Tuning an antibody against a YqgF-like domain

The target is a YqgF/RNase H-like domain-containing protein from Cyanobacteriota: MPVLLGFDPGRDKCGVVLRSARGEWLFQEVVPAAAALEIIYNLYQQYQPDVLVMGDQTTHRQWRQQLQQRLPGVNLVTVDERYSTLEAQNKYWKLYPAQGWRRLLPPGLRPLPRPVDDVAAMILVERYCQQHSPA

The site spans a helix, the loop after it and a neighbouring strand, mixing hydrophobic patches with polar and acidic side chains. The binder is an antibody Fv that starts as: VH: QVQLQQSGPRLVRPSQTLSLTCAISGDSISSSSHSWSWIRQSPSRGLEWLGRTSYSSRWTNDYAVSVKSRITVNPDTSRNQFTLQLNSVTPEDTALYYCARPGRRDYPGTFDYWGQGTLVTVSS VL: QSALTQPASVSGSPGQSITISCTGTSSDGGRVFLVSWYQQHPDKAPKVLLYDVKNRPSGVSSRFSGSKSGNTASLTISGLQAEDQADYHCSSISVISPGVFGGGTKLTVL

In silico complex, binder last:
């Protein structure tokens, strides 16, 4: 299986995840947008991801240009990101079950205790894998 | 097996340029997916990453902020080696200098191949 | 000035277990991601002991184990032996460098 880097860009915060060839999540963080490019670059130098996965409705060509400039030859692949933020909210509660008063609400109505851009990036990687699963 | 062999002067005067070479055997400096780093060690600072040169379609360099104005790391593909140049040295640059390569998929997030080390003294 | 804080020294007797901590500071470079541990004997280069918090390279004894809780990584050496006397370094990836290192810990076997 390929080593996959997932990137969910944002104006203030970004999601960055790294999935090993064995399917393990080696890196999963919400990072400041100002730091995202350098963190991705360092992950590339140390882990050599086969694919950088980003959403296909990313409205900022600047991120693609910056990534290509910093990582010449990067294999950047886009996937459908529609509803990935909503899906990330639901997935967050499956990964980190709610405690206390939050258990009284349905998962879609529970207030998130933190940003989930990292979970959104995981969803992008999972969508990439669904498109290439039998390969 | 990959081996990193260092060479260069062990004594440098203040204000001069420190120059070291790291020769690579058992691997190619220009193989895609590798980077080549310099790391130094001193009693006061411990291990300190200085900079690297990397190949991915082209050569790129990255340097630690603390030395960025004085450092150059150059690949030499014809000799399968890379060099460190550190300008305008002071006694605070006295350290044991290592070249190193990341472990990649075998040992991700590490430096798993190191040169033998070169103790460089900066003194008048 | 290290973004990763380690105790300067630890000691133990043969057969005991000891633990060395590696804690990130509050700065951006102080978060612990993908922690590695290196063992360094006198006059030798560092050698990878653990990678990705707890994974051992081939040839590293199962006496060495790693864990992480919050912003602190830990190296535990069980069944302490004389040859374990060495310096131990933790390392992490940061925004500014591929290898942010702790200050190092000198282990003395009594």

All structures and binding effects here are computed, not measured. Numbering runs sequentially along each chain, and binder residues are marked heavy or light. Each round makes swaps in the best design so far, the incumbent.

Round 1. Is predicted binding better after heavy R105L + G109I, or not?

Result: It's worse. Heavy R105, in CDR-H3, lies against target V3, hydrogen-bonds to the backbone of target Q48 and forms a salt bridge with target D50. Leucine's side chain can make neither polar bond, while isoleucine adds bulk where heavy G109 grazes target Q46 and Y47. The variant has no reliable pose, so either could be responsible.

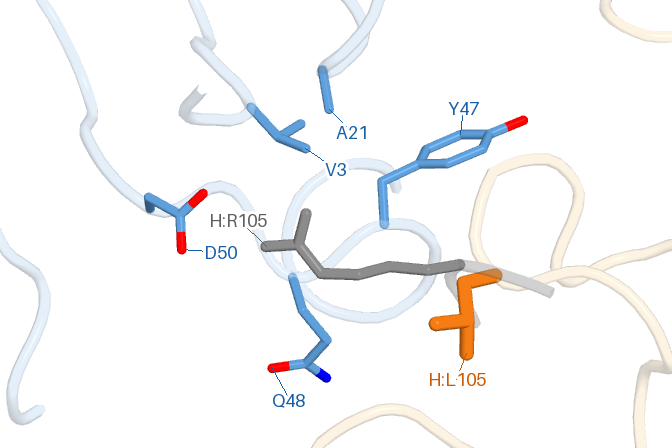
Heavy R105L, with the old side chain gray, the new one orange and target residues, including V3, Q48 and D50, blue. Only one of the repeated predictions is pictured each time, with dashes for its possible hydrogen bonds; the description keeps to bonds found in a majority of the models.

Round 2. Compare heavy R105W + G109I with the incumbent: which is predicted to bind more tightly?

Result: The incumbent. Tryptophan offers more surface than leucine but also gives up the charge, and no dependable pose emerges. Heavy G109I is common to both attempts and may be the shared problem.

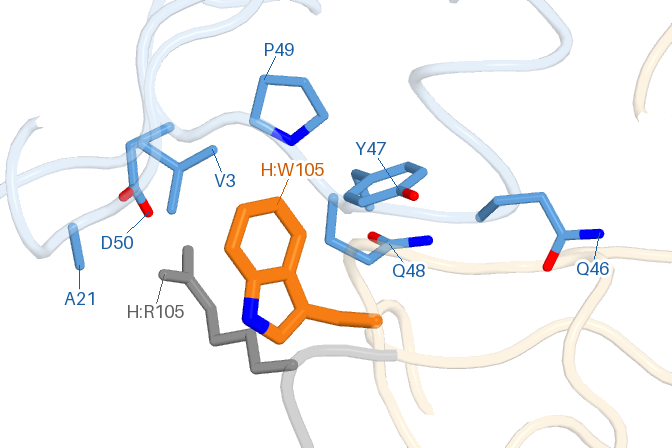
Heavy R105W, overlaid on the earlier pose near target V3, Q48 and D50.

Round 3. Should heavy T60I + P108F + light D52Y bind more tightly or more loosely?

Result: More loosely, by prediction. In the incumbent, heavy T60 rests on target P72, heavy P108 rests on target Y47, and light D52 skims target L26. The new contacts are uncertain, though replacing a rigid proline could unsettle CDR-H3.

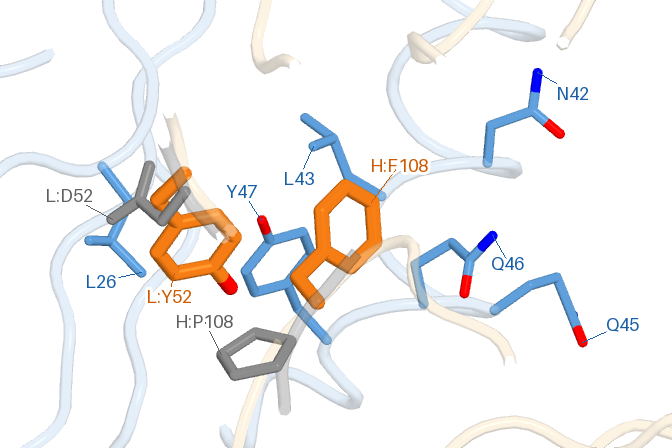
Heavy P108F + light D52Y, overlaid on the earlier pose near target L26 and Y47.

Round 4. Does heavy T60Y + G109D improve predicted binding?

Result: No, it weakens it. A large ring replaces the threonine beside target P72, and a charge replaces the glycine near target Q46 and Y47. Crowding or charge burial is plausible, but the variant cannot be placed with confidence.

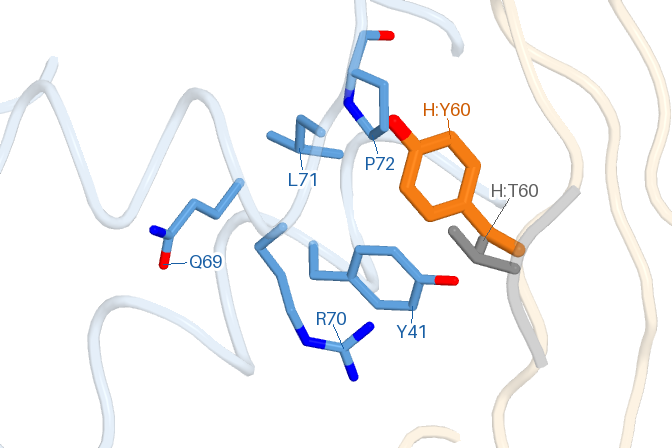
Heavy T60Y, overlaid on the earlier pose near target Y41 and P72.

Round 5. Which is expected to hold the target more tightly, heavy S35L + S54Y + S56W or the incumbent?

Result: The incumbent. Heavy S35 and S54 brush target Q45, and heavy S56 hydrogen-bonds to the backbone of target P72. These small serines may occupy spaces too tight for their replacements, though there is no trustworthy pose to check.

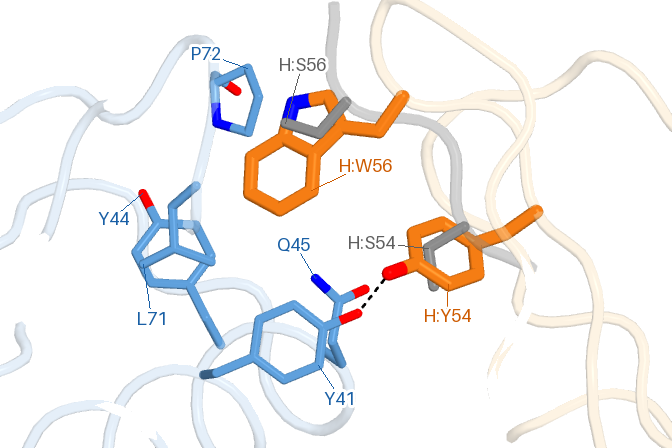
Heavy S54Y + S56W beside target Y41, Q45 and P72.

Round 6. Does heavy R58Q + light N55R tighten or loosen modelled binding?

Result: It tightens it, and both swaps carry forward. Heavy R58 reaches target P72 and the backbone of target Q69, whereas glutamine makes no lasting contact. Light N55, in CDR-L2, has no steady partner, but arginine there lies against target R22 despite their like charges. Elsewhere, heavy R52 loses its packing with target Y41, as does light V95 with target A35. These contacts do not explain the gain.

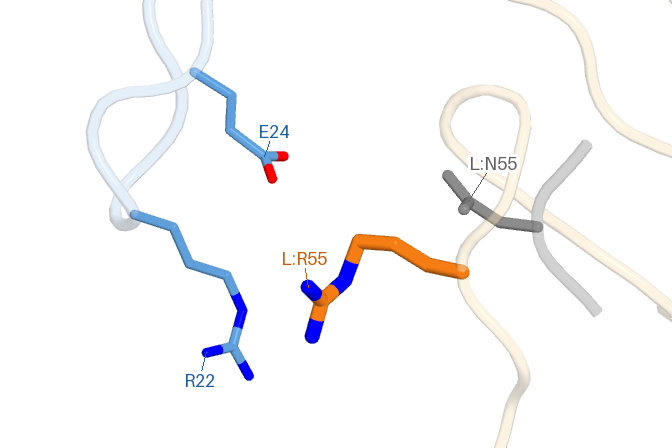
Light N55R beside target R22 and E24.

Round 7. Is computed binding better after heavy R105G + G109S?

Result: No, it's far worse. Glycine cannot keep heavy R105's salt bridge to target D50, and serine might disturb the backbone hydrogen bond that heavy G109 now makes with target Q46. Without a reliable pose, the cause stays open.

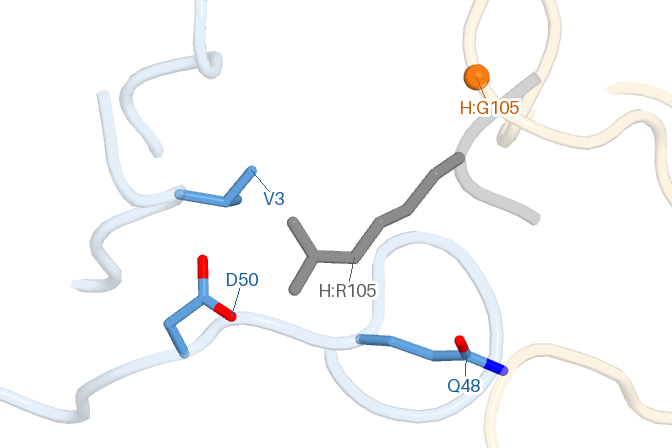
Heavy R105G beside target V3, Q48 and D50.

Round 8. Set heavy P102N + G109S against the incumbent: which should bind more tightly?

Result: The variant is predicted to, and becomes the incumbent. Heavy position 102 only grazes target Q46 before and after, while heavy 109 trades its backbone bond with that glutamine for packing. New hydrogen bonds link the heavy G103 backbone to target Q46, and heavy S32 and S56 to target Q48. Heavy D62's salt bridge to target R70 goes, along with packing by heavy R52 and P108. Removing the proline may let CDR-H3 settle differently, which would explain why the same serine fares better than in round 7.

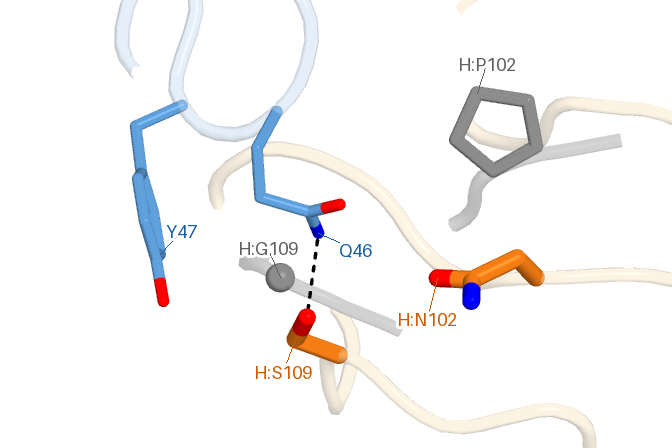
Heavy P102N + G109S beside target Q46 and Y47.

Round 9. Would heavy R52G + S56D bind more tightly or more loosely?

Result: Far more loosely, by prediction. Heavy R52 now hardly meets target Q45, while heavy S56 hydrogen-bonds to target Q48. Glycine may slacken CDR-H2 and aspartate may upset that bond, but the variant's placement is unresolved.

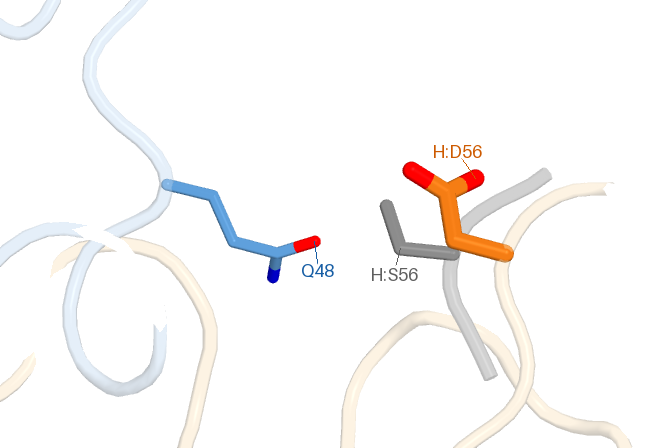
Heavy S56D, overlaid on the earlier pose near target Q48.

Round 10. Is predicted binding better with light F33H + V95I, or not?

Result: It's worse. Histidine keeps light F33's packing against target F27 and E29 and adds a hydrogen bond to the latter. Light V95 touches target A35 and I39, but isoleucine retains only I39. Despite some new packing elsewhere, heavy S56 loses its bond to target Q48, and heavy G103 and S109 lose contacts with target Q46. Those losses may outweigh the local gain.

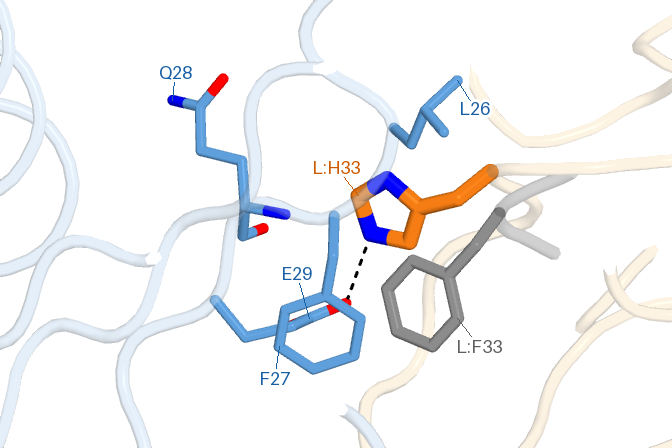
Light F33H near target F27 and E29, with the old binder overlaid on the new pose.

Round 11. Which has the stronger predicted binding, heavy R104S + S109D or the incumbent?

Result: The incumbent, by far. Heavy R104 hydrogen-bonds to the backbone of target Q45 and leans on target Q48, a reach serine probably lacks. Aspartate puts a charge where heavy S109 meets target Q46. No convincing pose separates these effects.

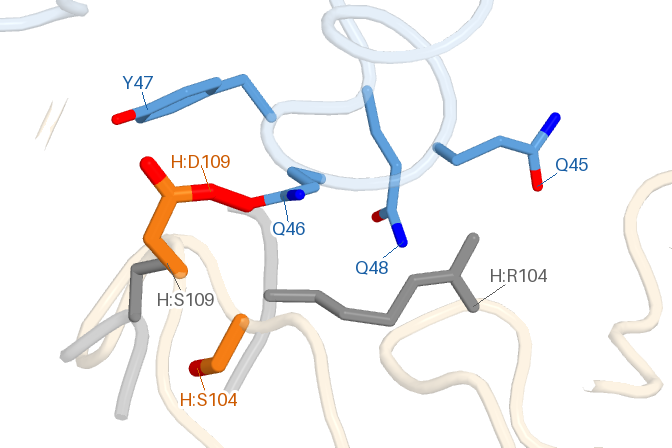
Heavy R104S + S109D beside target Q45, Q46 and Q48.

Round 12. Does modelled binding improve with heavy R104E + light R31H + F33Y?

Result: No, it's far worse. Glutamate cannot donate heavy R104's hydrogen bond, and mostly neutral histidine is a poor substitute in light R31's salt bridge with target E29. Tyrosine adds a hydroxyl near target F27 and E29. The lost arginines are plausible causes, but the pose is too uncertain to tell.

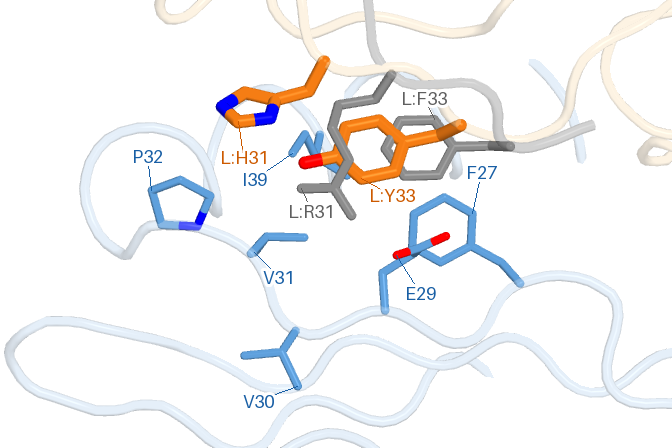
Light R31H + F33Y beside target F27, E29 and I39.

Round 13. Is heavy R105G + light V32I + G99L expected to bind more tightly or more loosely?

Result: More tightly, and all three swaps are kept. Heavy position 105 gives up its salt bridge to target D50 and its packing with target V3 and Y47, yet glycine still hydrogen-bonds to target Q46 and Q48 through its backbone. Light positions 32 and 99 have no steady target contact before or after, though light D52 gains packing against target Y47. Heavy G105 and S109 fare badly together in round 7, so their surroundings seem to matter: heavy N102 or the light swaps may support a different loop shape.

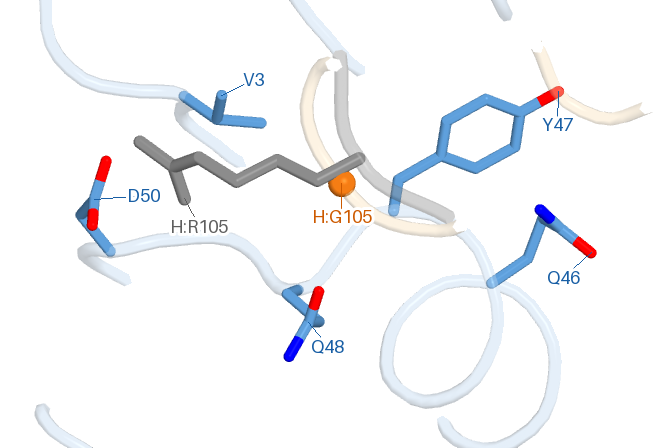
Heavy R105G beside target Q46, Y47, Q48 and D50.

Round 14. Compare heavy T60I + light L34Y + R55W with the incumbent: which is modelled as the tighter binder?

Result: The incumbent, by a wide margin. Light L34 nestles among target L26, F27 and Y47, where tyrosine may not fit. Light R55 now has a salt bridge to target E24, which tryptophan cannot form. Heavy T60 only skims target Y41 and Q45. The variant's own contacts remain uncertain.

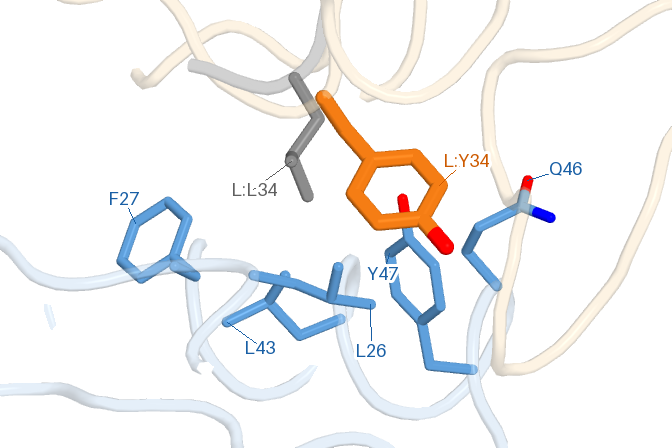
Light L34Y, overlaid on the earlier pose near target L26, F27 and Y47.

Round 15. Does heavy S32L + light I93W make predicted binding tighter or looser?

Result: Looser. Heavy position 32 keeps its backbone bond to target Q48. Light I93 touches target Q46, and tryptophan extends that contact to target N42 and L43, while light F33 picks up target V31. However, heavy G105 loses its bond to target Q48, and target Y47 loses both light L34's packing and light D52's hydrogen bond. The larger ring may win surface by displacing its neighbours.

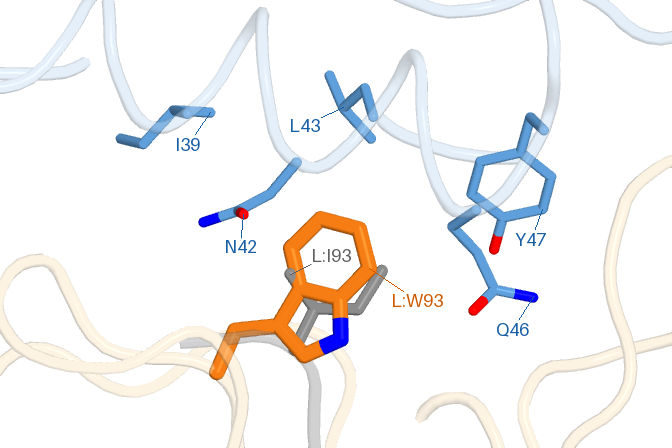
Light I93W beside target N42, L43 and Q46.

The best design comes from round 13 and carries heavy R58Q + P102N + R105G + G109S with light V32I + N55R + G99L. It is predicted to bind far better than the start, with moderate confidence in its interface: VH: QVQLQQSGPRLVRPSQTLSLTCAISGDSISSSSHSWSWIRQSPSRGLEWLGRTSYSSQWTNDYAVSVKSRITVNPDTSRNQFTLQLNSVTPEDTALYYCARNGRGDYPSTFDYWGQGTLVTVSS VL: QSALTQPASVSGSPGQSITISCTGTSSDGGRIFLVSWYQQHPDKAPKVLLYDVKRRPSGVSSRFSGSKSGNTASLTISGLQAEDQADYHCSSISVISPLVFGGGTKLTVL

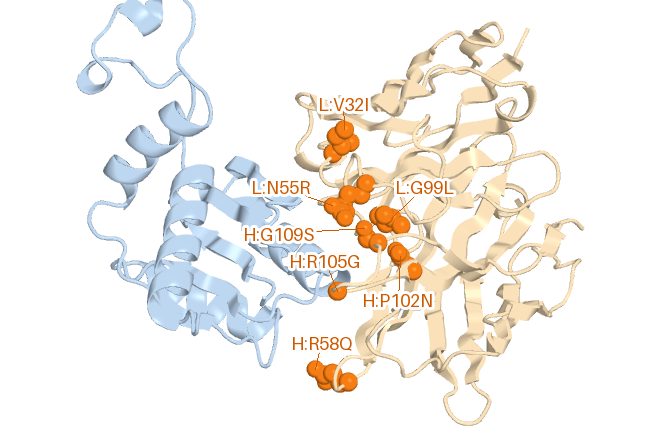
The final complex, with the target pale blue, the binder pale orange and side chains that differ from the start as orange spheres.

So what does this target want? The predictions favor hydrogen bonds around target Q45, Q46 and Q48, supplied by heavy R104 and the backbones of heavy S32, G103 and G105, with a small, neutral side chain at heavy 109. They favor hydrophobic packing from light F33 and L34 around target F27, light V95 on target A35 and I39, and light I93 on target Q46. Positive charges meet the acids, with light R31 and K68 at target E29 and light R55 at target E24. Heavy D62 and light D52 hydrogen-bond to target Y41 and Y47, respectively.

The predictions disfavor designs that replace heavy R104, put isoleucine or aspartate at heavy 109, or enlarge heavy T60 or light L34, I93 or V95. Every round combines swaps, so these warnings apply to the combinations tried, and as heavy R105G shows, the same swap can fare differently in different company.